Side-chain changes in a minibinder for RimM

The starting design is an 86-residue minibinder that lays its third strand and second helix against the PRC barrel domain of ribosome maturation factor RimM from Lactobacillus johnsonii.

Target sequence: EGSYYFKDILNCPVYDAETGEKLGVLENIETPGANDIWEIKPEKGKSFWIPNIESVVKKVDLANKRIEVTLLEGL

Starting design: SRRELFLRMARSFEREARELARDFPDVKSVRFGSNGGGLVAGTVYVNDKVSSETMREIIREFAYLAKMFNEESGDSFTFYFYFVQV

The two are predicted to dock like this:
Amino acid sequence: EGSYYFKDILNCPVYDAETGEKLGVLENIETPGANDIWEIKPEKGKSFWIPNIESVVKKVDLANKRIEVTLLEGL
Amino acid sequence: SRRELFLRMARSFEREARELARDFPDVKSVRFGSNGGGLVAGTVYVNDKVSSETMREIIREFAYLAKMFNEESGDSFTFYFYFVQV
């Protein structure tokens, strides 16, 4: 129900859960053995990587092609 | 106290992250933030010309460091990293 394959979420649009701003798309997933690390590629600019943990990745909605994340600025 | 333990672990986390960063010439700096109540986020700034292979190695090593601190705290605190190319 809340499960998904990597192939199903790659290239999914990623939004800031607080502002609604589109941050980019999910470009790649690294699996280092701890939590997965998600690469977000903005339309303009360089990739950044976020941890797939509850405090960061808030929603994965495959039906609506929407991932929502909270970035801890200055935190 | 819990606050004293958190601050001690946060300082150790920051120190070890900075030491780890020295192993990677492509890591330009690491900055830290905290919500003051049990969460420490590090941001690893990486040379934008880094190879994909080297970026994966950087990510692996920093993620493992965070994992060790989370386990050491018995998951009472949360330590993690963001990565940004600069």

The binder's Phe83 pairs backbone to backbone with target Trp49, while its Tyr80 and Tyr82 rest on a hydrophobic patch that includes target Ile50, Pro51, Val56 and Leu72. The helix covers target Glu30, Pro32, Ala34 and Ile37. All structures and binding effects here are computed by a model, not measured. Each variant changes the working design, the best so far, and is compared with it.

Q: What does L39D do?

A: It is predicted to boost binding greatly and is carried forward. In the binder's second strand, Leu39 packs against target Leu72, whereas Asp39 only grazes target Ser55. The binder's Tyr82 gains packing with target Val56 and Leu72, and its Val84 with target Leu75, so removing the leucine may let the third strand settle closer.

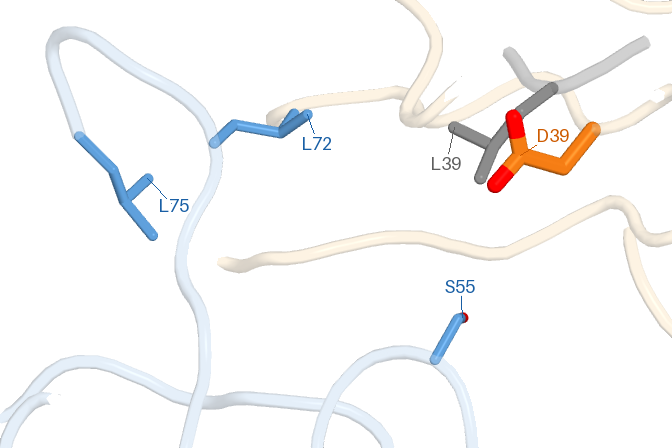
L39D near target Ser55, Leu72 and Leu75, with the old side chain gray, the new one orange and target residues blue. Here and below, any dashes link polar atoms that lie close in one sampled model; only those that persist from model to model count as bonds in the text.

Q: How does D39E+K67Y+Y80R fare?

A: The combination is predicted to be very damaging. All three positions keep their target neighbors, but Arg80 brings a charge to the nonpolar target residues Pro51, Ile53 and Val56. That is a plausible cause, though it is not tested alone.

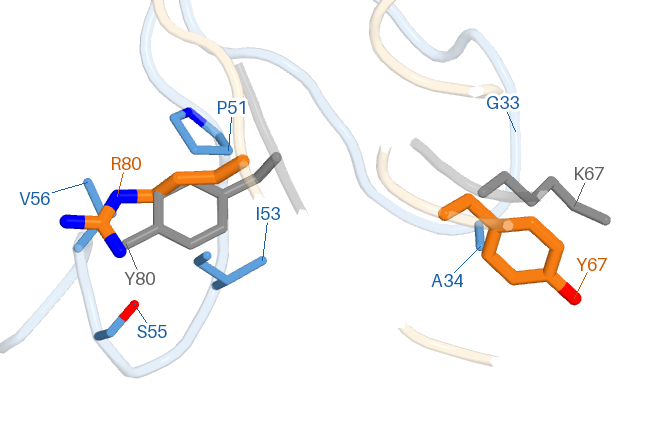
Y80R and K67Y with target Ala34, Pro51, Ile53 and Val56.

Q: What about F81Y?

A: This change is predicted to diminish binding. Either ring only brushes the target, so direct contacts explain little. The binder's Tyr82 and Gln85 lose hydrogen bonds to the target backbone, suggesting a shift in the third strand.

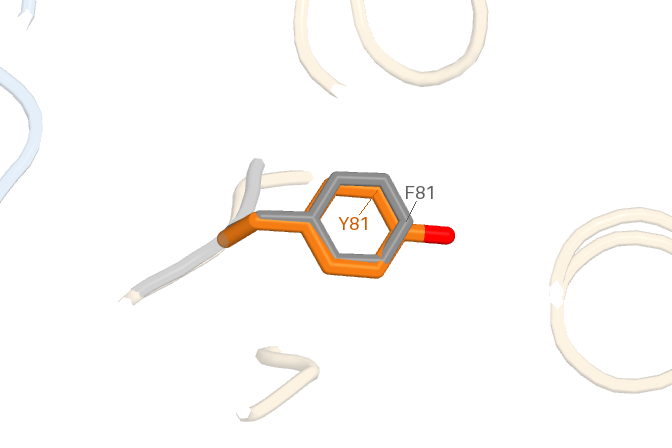
F81Y, with no target residue close enough to be drawn.

Q: What follows from M55L+R56E+K67V?

A: These helix changes are predicted to diminish binding sharply. Leu55 preserves packing on target Trp49, but Val67 hardly reaches target Ala34. Replacing Arg56 with glutamate puts a negative charge beside target Glu30, and repulsion probably contributes.

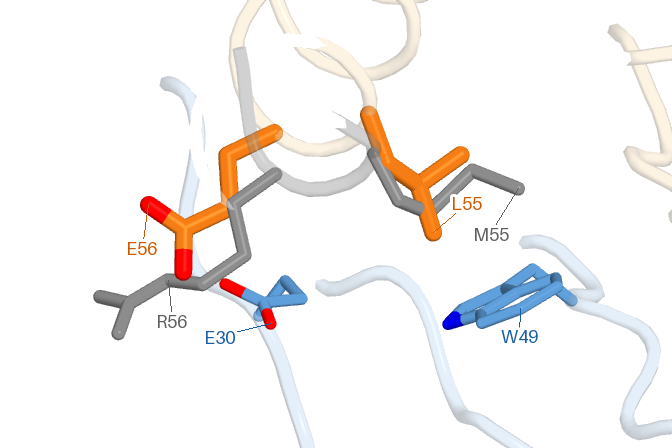
R56E and M55L beside target Glu30 and Trp49.

Q: What is the effect of Y82F+F83W+Q85L?

A: The trio is predicted to be advantageous and joins the working design. Phe82 keeps the tyrosine's hydrophobic contacts, Trp83 adds packing on target Ile37, and Leu85 still lies against target Lys46 and Trp49. Hydrogen bonds to the backbone of target Thr70 and Ser47 disappear. A more nonpolar strand seems to suit this surface, though no single change can take the credit.

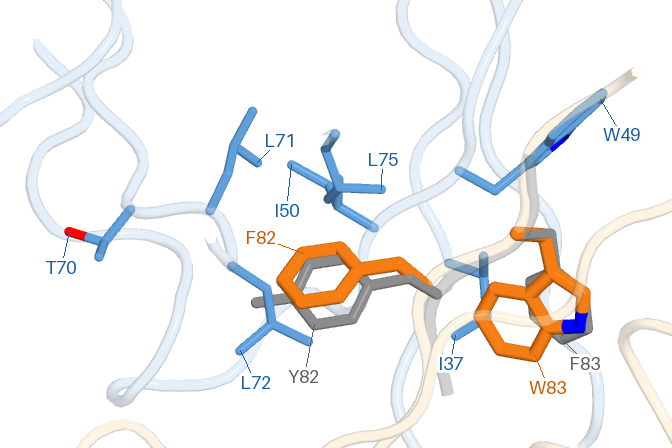
Y82F and F83W among target Ile37, Trp49, Ile50, Thr70 and Leu72.

Q: How does N35L+K67D compare?

A: This pair is predicted to boost binding, and both changes are kept. In a binder loop, Asn35 has no lasting target contact, whereas Leu35 packs against target Thr70 and Leu72. On the helix, Asp67 retains the lysine's contact with target Ala34 and adds a hydrogen bond to its backbone. Either gain could be responsible.

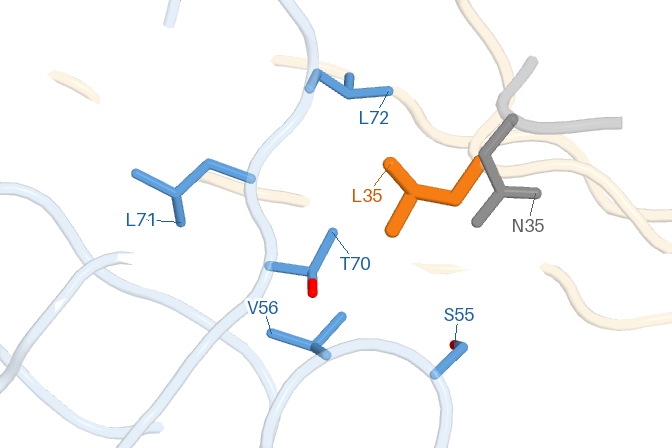
N35L near target Val56, Thr70 and Leu72.

Q: What happens with Y80F?

A: It is predicted to be tolerated, with no clear gain, so Tyr80 stays. Both rings cover target Pro51, Ile53 and Val56, suggesting that the hydroxyl is dispensable.

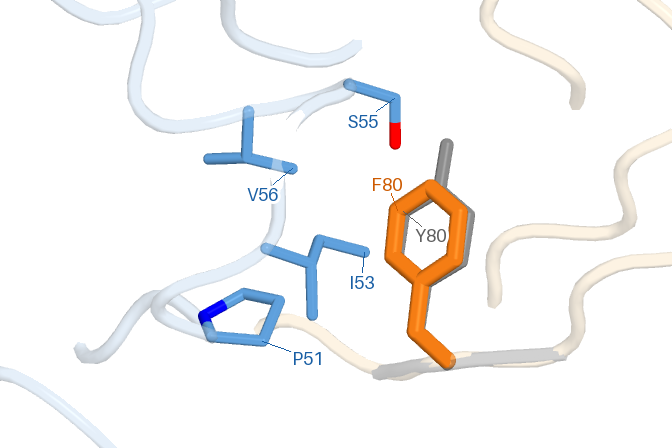
Y80F against target Pro51, Ile53 and Val56.

Q: And D67Q+F82I?

A: Together they are predicted to be damaging. Gln67 keeps the hydrogen bond to target Ala34 but loses the packing. Phe82 spans target Ile50, Pro51, Val56, Leu71, Leu72 and Leu75, while Ile82 reaches only the first and is probably too short for this patch. The binder's Leu35 also loses its packing.

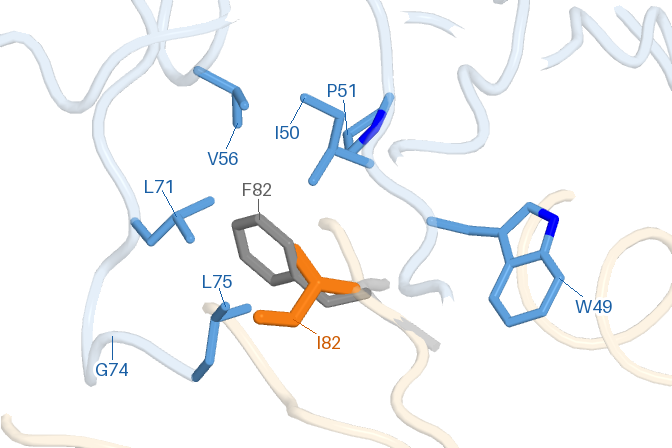
F82I among target Ile50, Pro51, Val56, Leu71 and Leu75.

Q: What does A63I do?

A: It is predicted to diminish binding. Ile63 keeps alanine's contact with target Pro32 and adds target Ile37, but the binder's Asp67 stops packing on target Ala34. The extra bulk may prop the helix away.

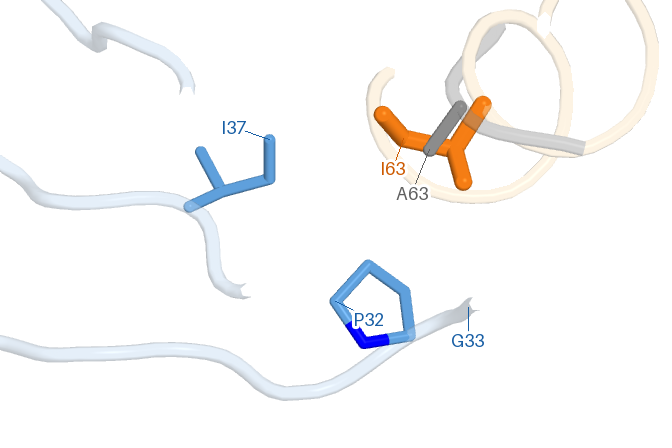
A63I beside target Pro32, Gly33 and Ile37.

Q: How does S34F+D67H+L85F fare?

A: This variant is predicted to be highly damaging. Binder position 34 loses its light touch on target Leu72, and His67 loses both the packing and the hydrogen bond at target Ala34. Phe85 adds contact with target Ser47, apparently too little to compensate.

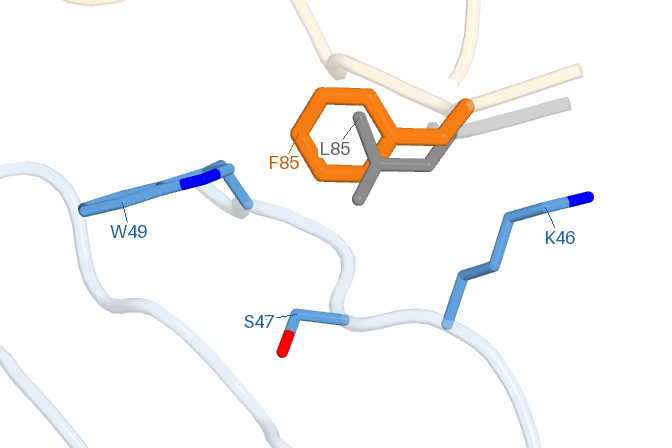
L85F with target Lys46, Ser47 and Trp49.

Q: What comes of A63E+T78F?

A: The pair is predicted to diminish binding, even though Phe78 packs on target Ile53, which threonine only grazes. Glu63 still meets target Pro32, but the binder's Arg56 and Ile59 lose packing on target Glu30 and Trp49, respectively. A larger residue at 63 may again displace the helix.

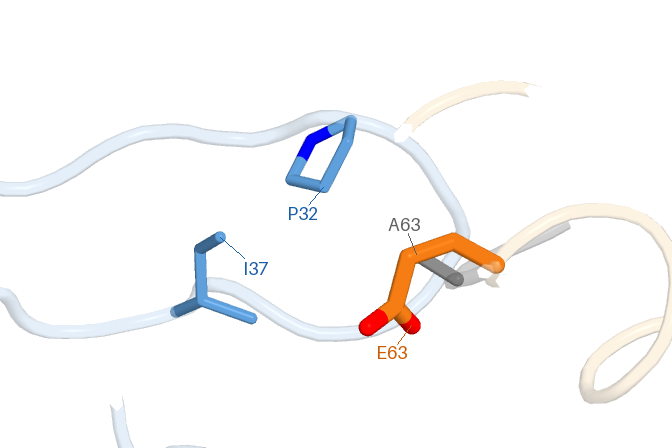
A63E near target Pro32 and Ile37.

Q: What about A41K+F82W+L85Y?

A: These changes are predicted to be damaging. Lys41 touches target Leu72 as alanine does, and Tyr85 adds a hydrogen bond to target Trp49. Trp82 gains target Phe48 but gives up target Pro51 and Leu72, and the binder's Leu35 loses its packing. Crowding around the hydrophobic patch is one possible explanation.

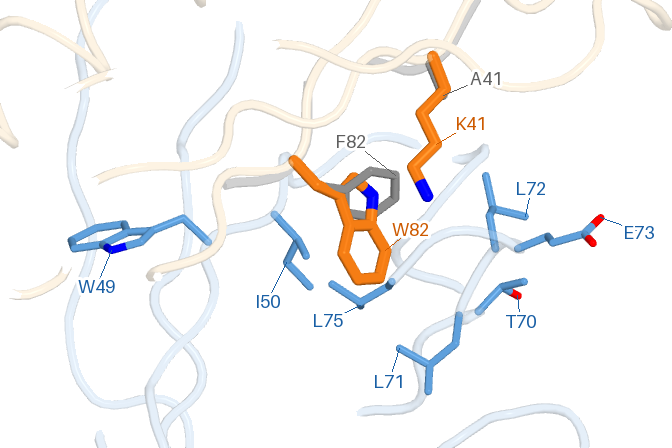
F82W and A41K near target Ile50, Leu71, Leu72 and Leu75.

Q: What is the effect of I59V?

A: The change is predicted to be neutral and is not kept. From the helix, valine reaches target Ile37 and Trp49 just as isoleucine does.

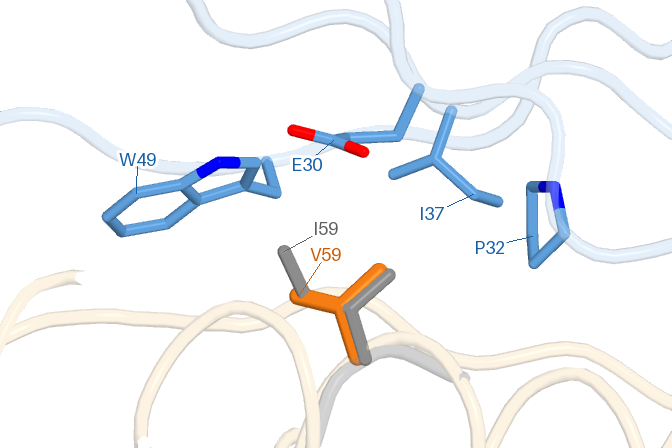
I59V with target Pro32, Ile37 and Trp49.

Q: How does Y80F+F82M+W83F compare?

A: All three together are predicted to be tolerated, leaving the working design unchanged. Phe80 keeps the tyrosine's contacts, and Phe83 loses target Ile37 but still pairs with target Trp49. Met82 retains all of phenylalanine's partners except target Pro51, so a long, flexible side chain seems able to replace the ring.

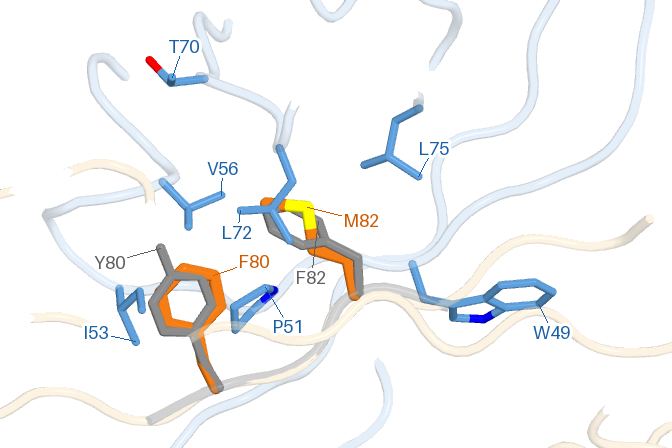
F82M and Y80F near target Pro51, Ile53, Val56, Leu72 and Leu75.

Q: What happens with A63S+Y80F?

A: Binding is predicted to stay about the same, and neither change is adopted. Phe80 again keeps its partners. Ser63 sits on target Pro32 like alanine, consistent with a preference for small residues there.

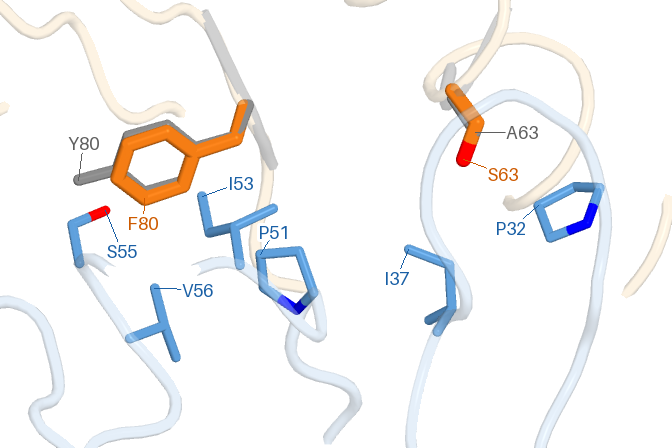
Y80F and A63S with target Pro32, Pro51, Ile53 and Val56.

Q: And L85M?

A: Methionine is predicted to be tolerated without advantage, so Leu85 remains. Both offer a nonpolar surface to target Lys46 and Trp49.

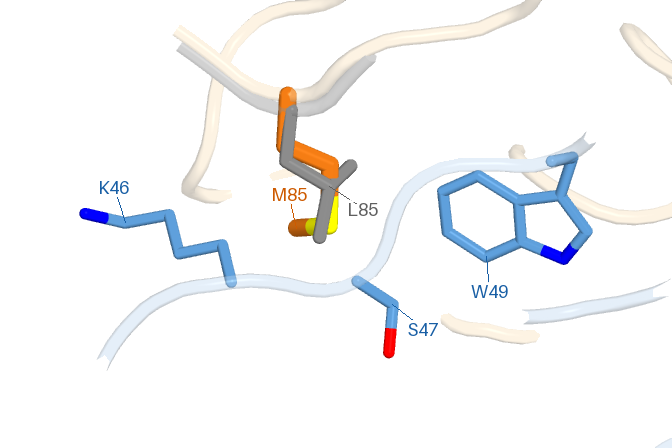
L85M beside target Lys46, Ser47 and Trp49.

Q: What does W83F do?

A: This reversal is predicted to leave binding essentially unchanged and is not kept. Here Phe83 packs on target Ile37 and Trp49 and preserves the backbone pairing. The earlier gain from Y82F+F83W+Q85L therefore probably owes little to tryptophan.

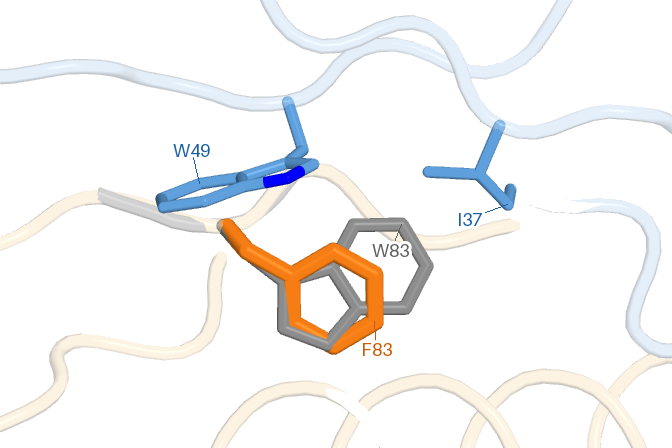
W83F against target Ile37 and Trp49.

The best design overall carries N35L+L39D+K67D+Y82F+F83W+Q85L. It is predicted to bind far better than the starting design, with a confidently modelled interface.

Final design: SRRELFLRMARSFEREARELARDFPDVKSVRFGSLGGGDVAGTVYVNDKVSSETMREIIREFAYLADMFNEESGDSFTFYFFWVLV

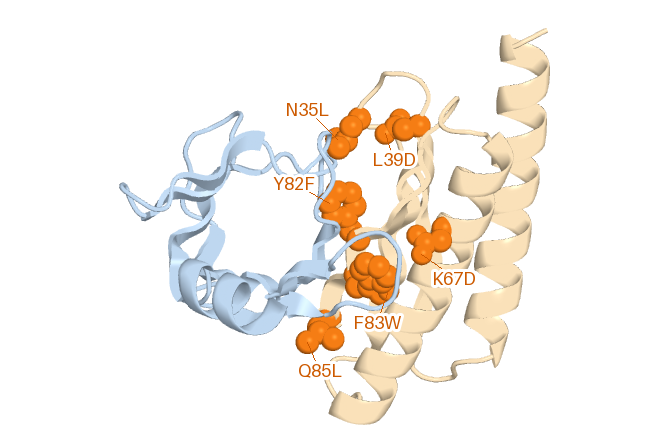
The final complex, with the target pale blue, the binder pale orange and side chains that differ from the start as orange spheres.

The predictions favor a largely nonpolar binder strand paired with target Trp49. It carries tyrosine or phenylalanine at 80, phenylalanine or methionine at 82 to span the patch between target Ile50 and Leu75, tryptophan or phenylalanine at 83, and leucine or methionine at 85. Nearby, they favor Asp39 over leucine and keep Phe81.

Along the binder's helix, they favor arginine at 56 facing target Glu30, isoleucine or valine at 59, and alanine or serine at 63 against target Pro32. Asp67 at target Ala34 and the loop's Leu35 at target Leu72 are favored as a pair.

The predictions argue against bulk at 63 and tyrosine at 81. On the less certain evidence of combined changes, they also disfavor arginine at 80, glutamate at 56, isoleucine or tryptophan at 82, and losing the contacts of Asp67.